Mutations in a nanobody designed against an Aeromonadaceae Arm DNA-binding domain

A surface that mixes oily and charged side chains poses a chemical problem: a binder must shield the former from water without leaving the latter buried and unpaired. The site studied here, on an Arm DNA-binding domain-containing protein from Aeromonadaceae, was such a surface, assembled from helices, strands and loops. All structures and binding effects described below were computed, and none was measured.

Target sequence: MGSIRSREGKLFFDFHYQMIRCREQTLLKDTKLNRCKLEKIMGEIDGAIRLGRFIYRDYFPNSKRCAQFDQCDVATQQLIASQPESPSLISNMCHRRCKNDPLTPE

Starting nanobody (VHH) sequence: QVQLQESGGGLVAAGGSLRLSCAASGNTSILSDMGWYRQAPGKERELVASISDDGSTDYADSVKGRFTISRDNAKNTVYLAMASLKPEDTAVYYCAAATIFLDEDEPPGELPYDYWGQGTQVTVSS

Predicted complex (target, then binder):
Amino acid sequence: MGSIRSREGKLFFDFHYQMIRCREQTLLKDTKLNRCKLEKIMGEIDGAIRLGRFIYRDYFPNSKRCAQFDQCDVATQQLIASQPESPSLISNMCHRRCKNDPLTPE
Amino acid sequence: QVQLQESGGGLVAAGGSLRLSCAASGNTSILSDMGWYRQAPGKERELVASISDDGSTDYADSVKGRFTISRDNAKNTVYLAMASLKPEDTAVYYCAAATIFLDEDEPPGELPYDYWGQGTQVTVSS
Repeated sequence: MGSIRSREGKLFFDFHYQMIRCREQTLLKDTKLNRCKLEKIMGEIDGAIRLGRFIYRDYFPNSKRCAQFDQCDVATQQLIASQPESPSLISNMCHRRCKNDPLTPE
Repeated sequence: QVQLQESGGGLVAAGGSLRLSCAASGNTSILSDMGWYRQAPGKERELVASISDDGSTDYADSVKGRFTISRDNAKNTVYLAMASLKPEDTAVYYCAAATIFLDEDEPPGELPYDYWGQGTQVTVSS
């Protein structure tokens, strides 16, 4: 489960995805209203990760980390569409699945 | 990814009114400020109106008192009510949206919006 934390008066997302710790800084000052907004988004992210449906670029489109996850996330979407029964296992094997995607001609 | 779709443009007589709509779709939870820009032929794109998450608004001097920006957060839609239209208001009107994140790859002084619509033509005839 991720959290919303503060650094130098501004809020950031702090969570794990694909066994990698991710921290994503926002422009939002640490206020009650802003924390409420980001906590709702963090809940969406936590739920999507748990279900194996999280796409990093959908939530952090300007992040330099997107390249790290893009190929694996596309493969996860394709596998979810064809095999919705085991999304969390598929997400956890993203790196291997991207290299061995069964939809890619071999 | 966020997509913006404008509607409500068209031809209107001087003194008339139009209401533009901009619907945001995709992962809209990360959006913050939204606004309207316009570009007349041979001119630079200029801010018309903007609205923040908290409802604070800003207007270009040329449209103050005639145009009203509003936001329906439940529908992720921003509106521009344009009244007392003049031929000088003739332009392509673009919807724009910013996220809550800093884009570290953008140079300083760039427009603060990350997403842009395709534009809708407004033509005000004499």

Residues were numbered sequentially along each chain, without an antibody numbering scheme. Mutations were always in the binder, and each mutant was built on the best design so far. The starting design had no reliably modelled position on the target.

(1) Once the CDR1 mutant S29L/L31F was considered, binding was expected to decrease relative to the starting design. The mutations replaced a small hydroxyl side chain with a hydrophobic one and a leucine with an aromatic ring. Neither design could be placed confidently on the target, so no contact explained the decline. The pair was discarded.

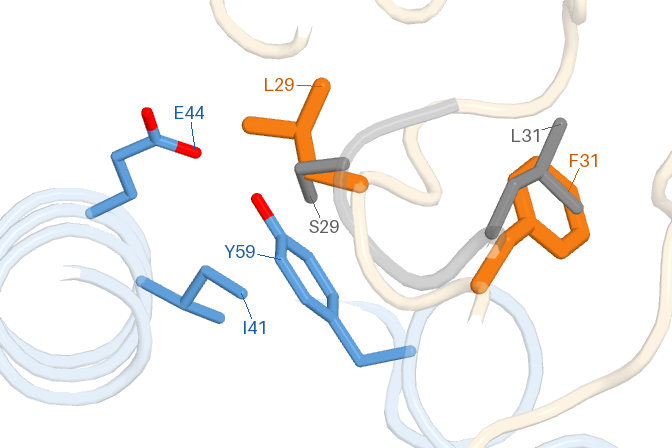
Close-up of S29L/L31F with target I41, E44 and Y59, showing old side chains in gray, new ones in orange and target residues in blue. Here and below, any dashes link polar atoms that lie close in one sampled model; the discussion ignores those that don't recur across predictions.

(2) When it came to F101M, in CDR3, predicted binding stayed about where it was. A flexible thioether replaced a rigid ring, but with the binding geometry unresolved in both designs, this said little about the position. The starting design remained the best so far.

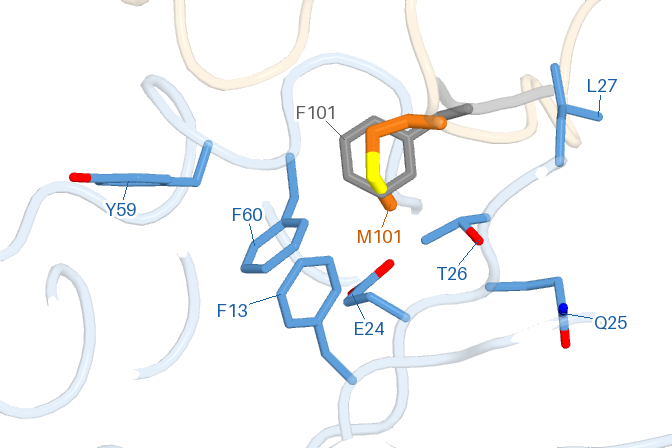
F101M with target F13, E24, Q25, T26, L27, Y59 and F60.

(3) The CDR3 mutant E104D/D114Y was predicted to be a stronger binder than the starting design. A defined complex now emerged, in which the binder's Y114 rested against target P61 and N62, while its D104 grazed target K64. Aromatic rings pack well against proline, and aspartate complements lysine, so either mutation could have helped. Both were carried forward.

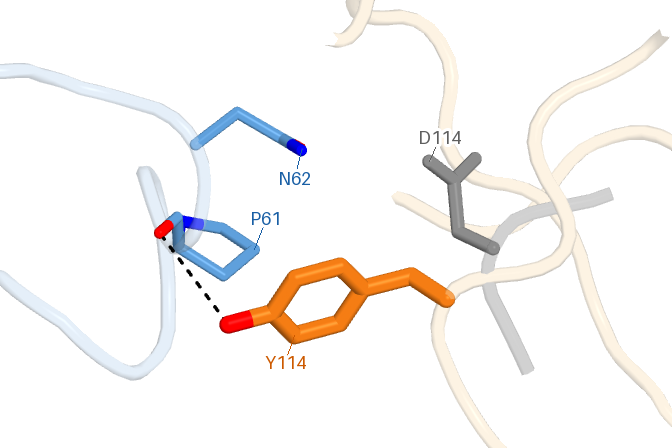
D114Y with target P61 and N62.

(4) With S29F/F101M, binding was expected to fall below that of the best design so far. The binder's S29 had packed against target I41 and hydrogen-bonded to E44, while its F101 had lain against target F13, T26, Y59 and F60. The mutant lacked both the hydroxyl at 29 and the ring at 101, and could no longer be placed reliably. The two effects were inseparable, and neither mutation was kept.

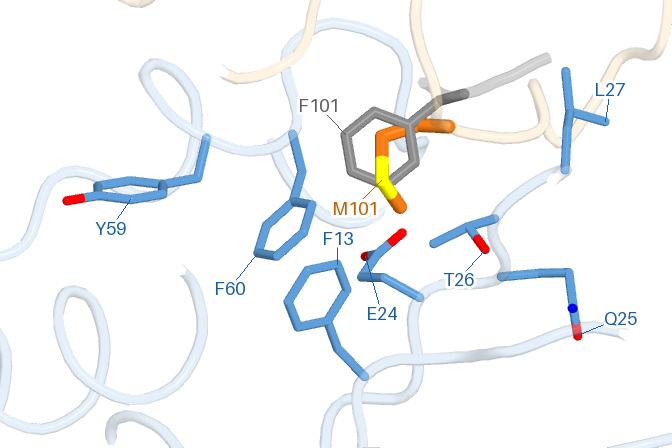
F101M with target F13, E24, Q25, T26, L27, Y59 and F60.

(5) As for F101I, predicted binding got worse, and the mutation was dropped. The phenylalanine's contacts with the target's largely aromatic patch gave way to an uncertain arrangement. Isoleucine is also hydrophobic, so the result suggested that this patch preferred the reach and flat face of a ring.

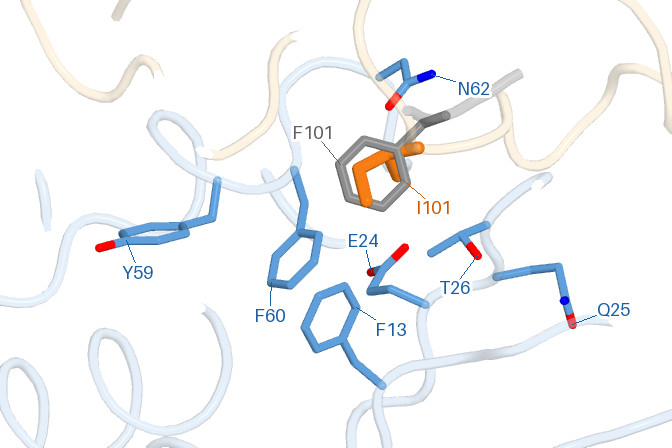
F101I with target F13, E24, Q25, T26, Y59, F60 and N62.

(6) The CDR1 mutant N27V was modelled as a stronger binder than the best design so far. The binder's asparagine had hydrogen-bonded to the backbone of target D58 and packed against Y59. Valine gave up that bond but packed against both residues. A compact nonpolar group probably suited this spot better than an amide, which is costly to strip of water. V27 was carried forward.

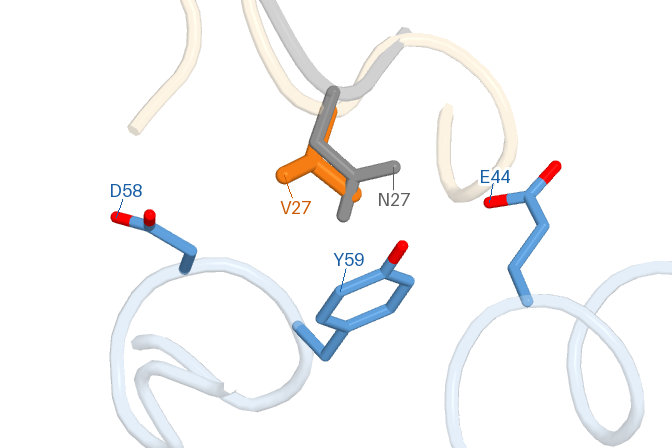
N27V with target E44, D58 and Y59.

(7) Once L31F was considered alone, binding was expected to decrease sharply. The binder's L31 had hydrogen-bonded through its backbone to target K37, whereas the mutant had no dependable placement. Phenylalanine has the same backbone groups, so this contact did not explain the loss. The mutation was not adopted here.

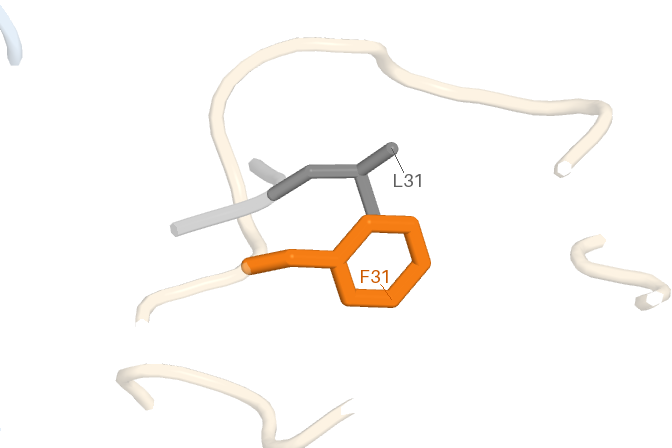
L31F, with no target residue close enough to be drawn.

(8) When it came to I100Y, in CDR3, predicted binding got far worse. The binder's I100 had packed against target T26 and L28 and formed a backbone-to-backbone hydrogen bond with L27. With tyrosine, the complex became uncertain, perhaps because the long ring fitted poorly where the two main chains approached closely. Isoleucine was retained.

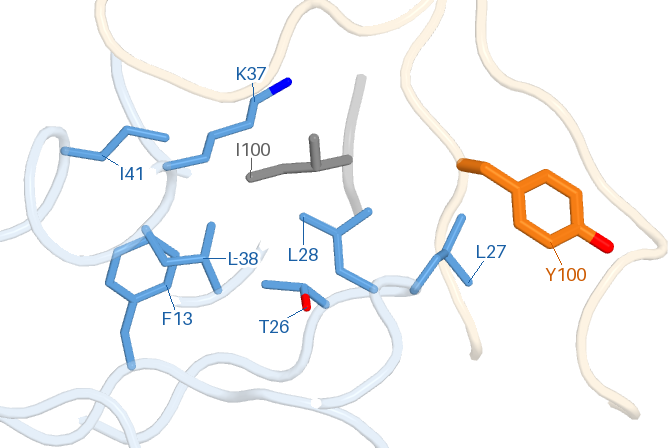
I100Y laid onto the earlier design's pose, with target F13, T26, L27, L28, K37, L38 and I41.

(9) The V27I/S29L mutant was predicted to be a much weaker binder than the best design so far. The binder's V27 had rested on target D58 and Y59, and its S29 had engaged I41 and E44. Both side chains grew, the serine hydroxyl disappeared, and no convincing complex remained. Crowding or the missing hydrogen bond could have been responsible. Both mutations were discarded.

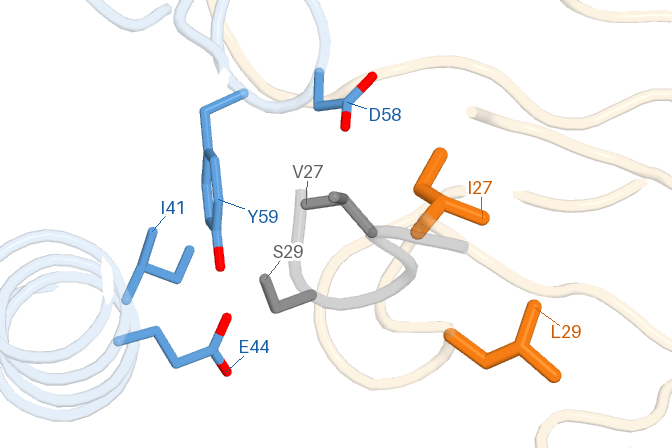
V27I/S29L laid onto the earlier design's pose, with target I41, E44, D58 and Y59.

(10) With the CDR3 mutations G109R/Y115F, binding was expected to increase. Binder position 109 made no persistent target contact as either glycine or arginine. Y115 had only brushed target P61, whereas F115 packed against it, plausibly because a ring without a hydroxyl settled more easily on proline. Elsewhere, the binder's F101 gained packing on target Y59, and its D103 lost its hydrogen bond and packing with N62. Neither mutation could be credited alone, and both were carried forward.

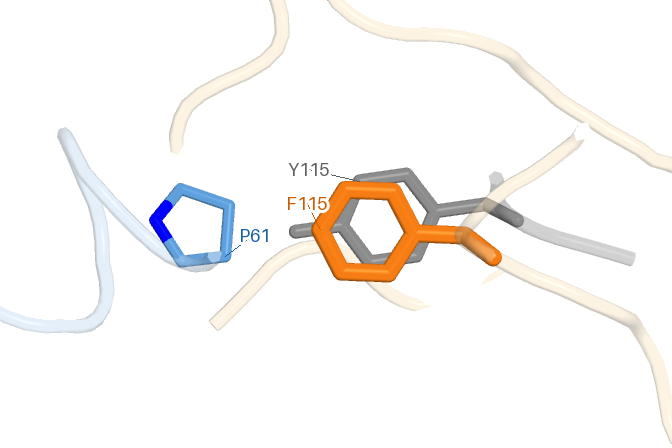
Y115F with target P61.

(11) As for the reversion V27N, predicted binding got worse. The binder's asparagine still packed against target Y59 but lost valine's contact with D58. Binder T99 gained a hydrogen bond to target N62, while binder S29 lost its bond to E44. Valine had thus outperformed asparagine in two backgrounds, supporting a nonpolar preference, and it stayed.

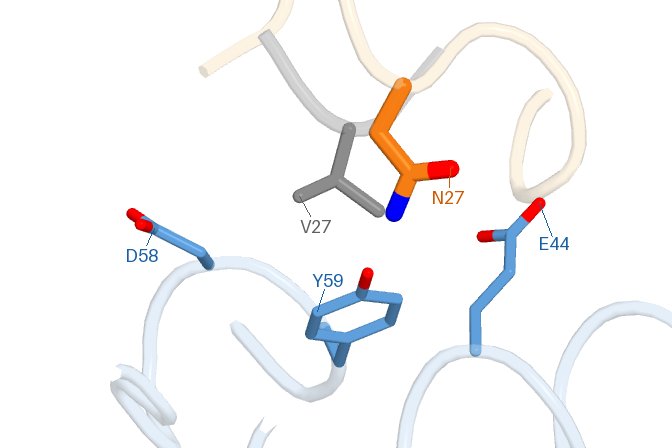
V27N with target E44, D58 and Y59.

(12) The S29L mutant was modelled as a far weaker binder than the best design so far, and could not be positioned with confidence. The binder's serine had both touched target I41 and hydrogen-bonded to E44. Leucine might suit the isoleucine, but its side chain offers the carboxylate no donor. This isolated mutation suggested a need for small size, a hydroxyl or both, consistent with the earlier paired mutants. Serine was kept.

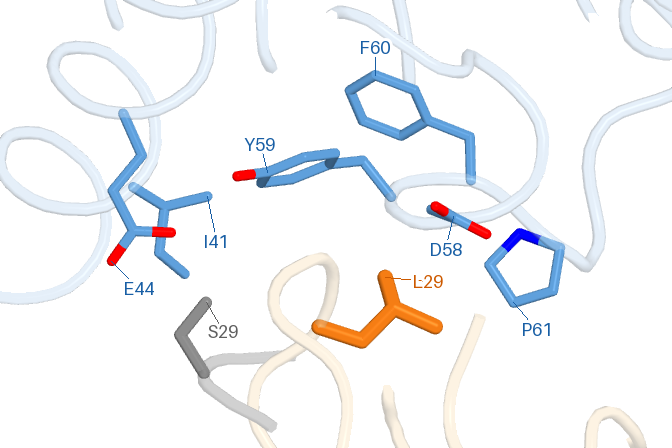
S29L laid onto the earlier design's pose, with target I41, E44, D58, Y59, F60 and P61.

(13) Once I100S was considered, binding was expected to drop steeply. The binder's I100 had packed against target L28 beside its backbone bond to L27, and the mutant had no well-defined placement. Serine could in principle make the same backbone bond, so the loss more likely reflected a side chain too small and polar for this surface. It was not kept.

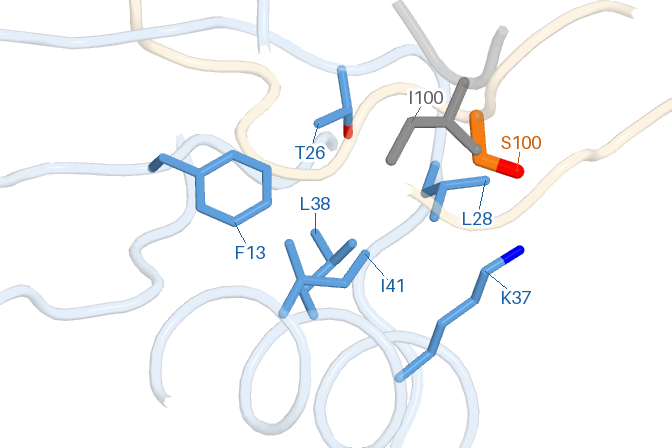
I100S laid onto the earlier design's pose, with target F13, T26, L28, K37, L38 and I41.

(14) When it came to D53S, in CDR2, predicted binding got far worse. The binder's aspartate had formed a salt bridge with target K37, which neutral serine cannot reproduce, and the modelled complex became unreliable. The charge pair apparently helped to anchor the binder, and D53 was retained.

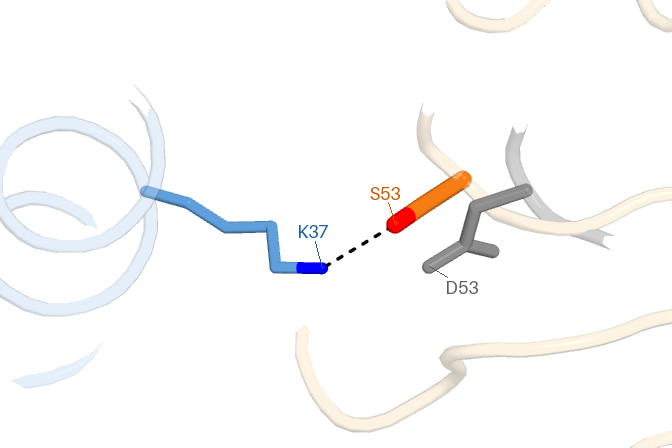
D53S with target K37.

(15) The L31F mutant, now built on the design containing G109R/Y115F, was predicted to be a stronger binder than the best design so far. Here the binder's L31 had only grazed target K37, whereas F31 hydrogen-bonded to it through the backbone. Binder I100 gained packing on target F13, and binder F101 and Y113 on P61, while F101 lost target Y59 and Y114 lost N62. The new ring made no evident target contact, so it probably acted indirectly, through loop shape. The contacts did not explain why the background reversed its effect. F31 was carried forward.

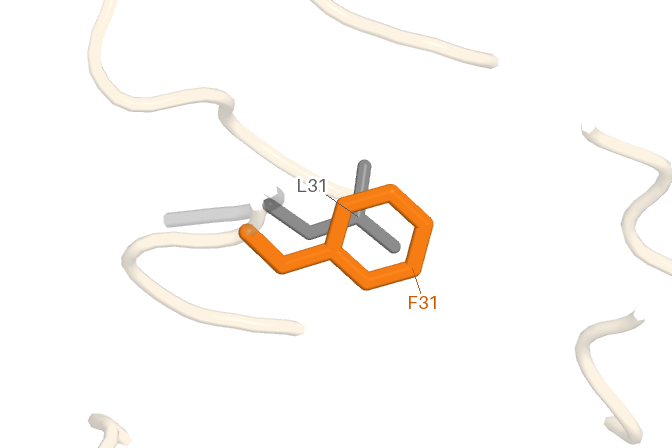
L31F, with no target residue near enough to be shown.

(16) With I100A, binding was expected to decrease greatly. The binder's I100 had packed against target F13, T26 and L28 while its backbone paired with L27. Alanine's methyl group could hardly cover that surface, and the placement became uncertain. Together with tyrosine and serine, this pointed to a need for a medium-sized aliphatic side chain. The mutation was discarded.

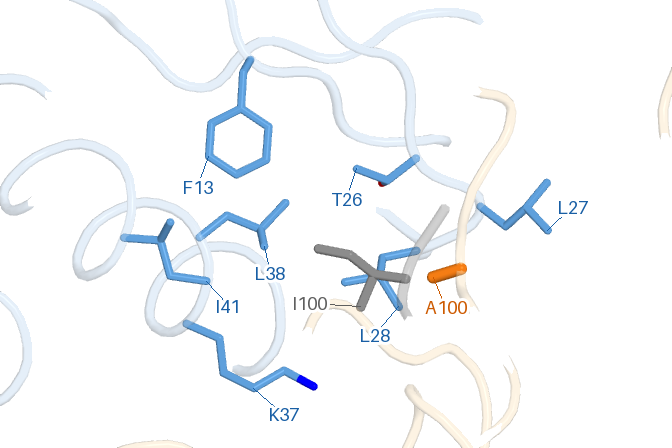
I100A laid onto the earlier design's pose, with target F13, T26, L27, L28, K37, L38 and I41.

The best design overall was mutant 15, carrying N27V/L31F/E104D/G109R/D114Y/Y115F. It was predicted to bind far better than the starting design, through a confidently modelled interface.

Final sequence: QVQLQESGGGLVAAGGSLRLSCAASGVTSIFSDMGWYRQAPGKERELVASISDDGSTDYADSVKGRFTISRDNAKNTVYLAMASLKPEDTAVYYCAAATIFLDDDEPPRELPYYFWGQGTQVTVSS

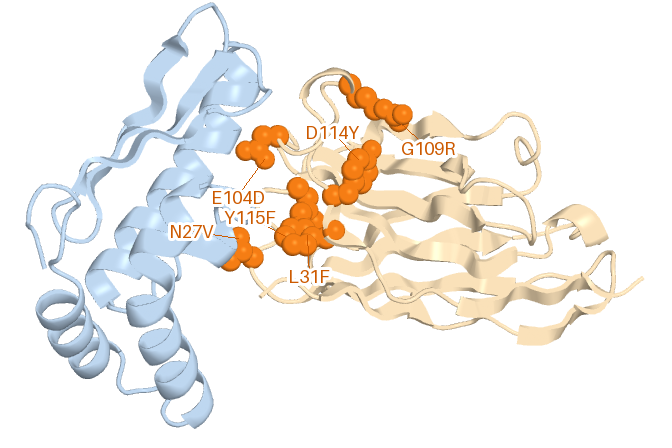
The whole final complex, with the target in pale blue, the binder in pale orange and side chains that differ from the start as orange spheres.

The predictions favored a hydrophobic CDR3 core. Isoleucine at binder position 100 covered target F13, T26 and L28 and paired its backbone with L27, while phenylalanine at 101 met target F13, T26, F60 and P61. Target P61 also received binder I30, Y113 and F115. In CDR1, compact, nonpolar valine was favored at 27, against target D58 and Y59.

Around this core, the predictions favored matched polar groups: serine at binder position 29 for target E44, and aspartate at 53 for target K37. Binder D104 formed a salt bridge with target K64 in the final model, although its contribution was never isolated. Backbone hydrogen bonds further joined binder Q1 to target D58, S29 and F31 to K37, and L102 to N62.

The predictions argued against bulky hydrophobic residues at binder position 29, loss of the charge at 53, tyrosine or small residues at 100, isoleucine at 101 and asparagine at 27. They favored phenylalanine at 31 only once G109R/Y115F was present, so that mutation should be reassessed in any new background.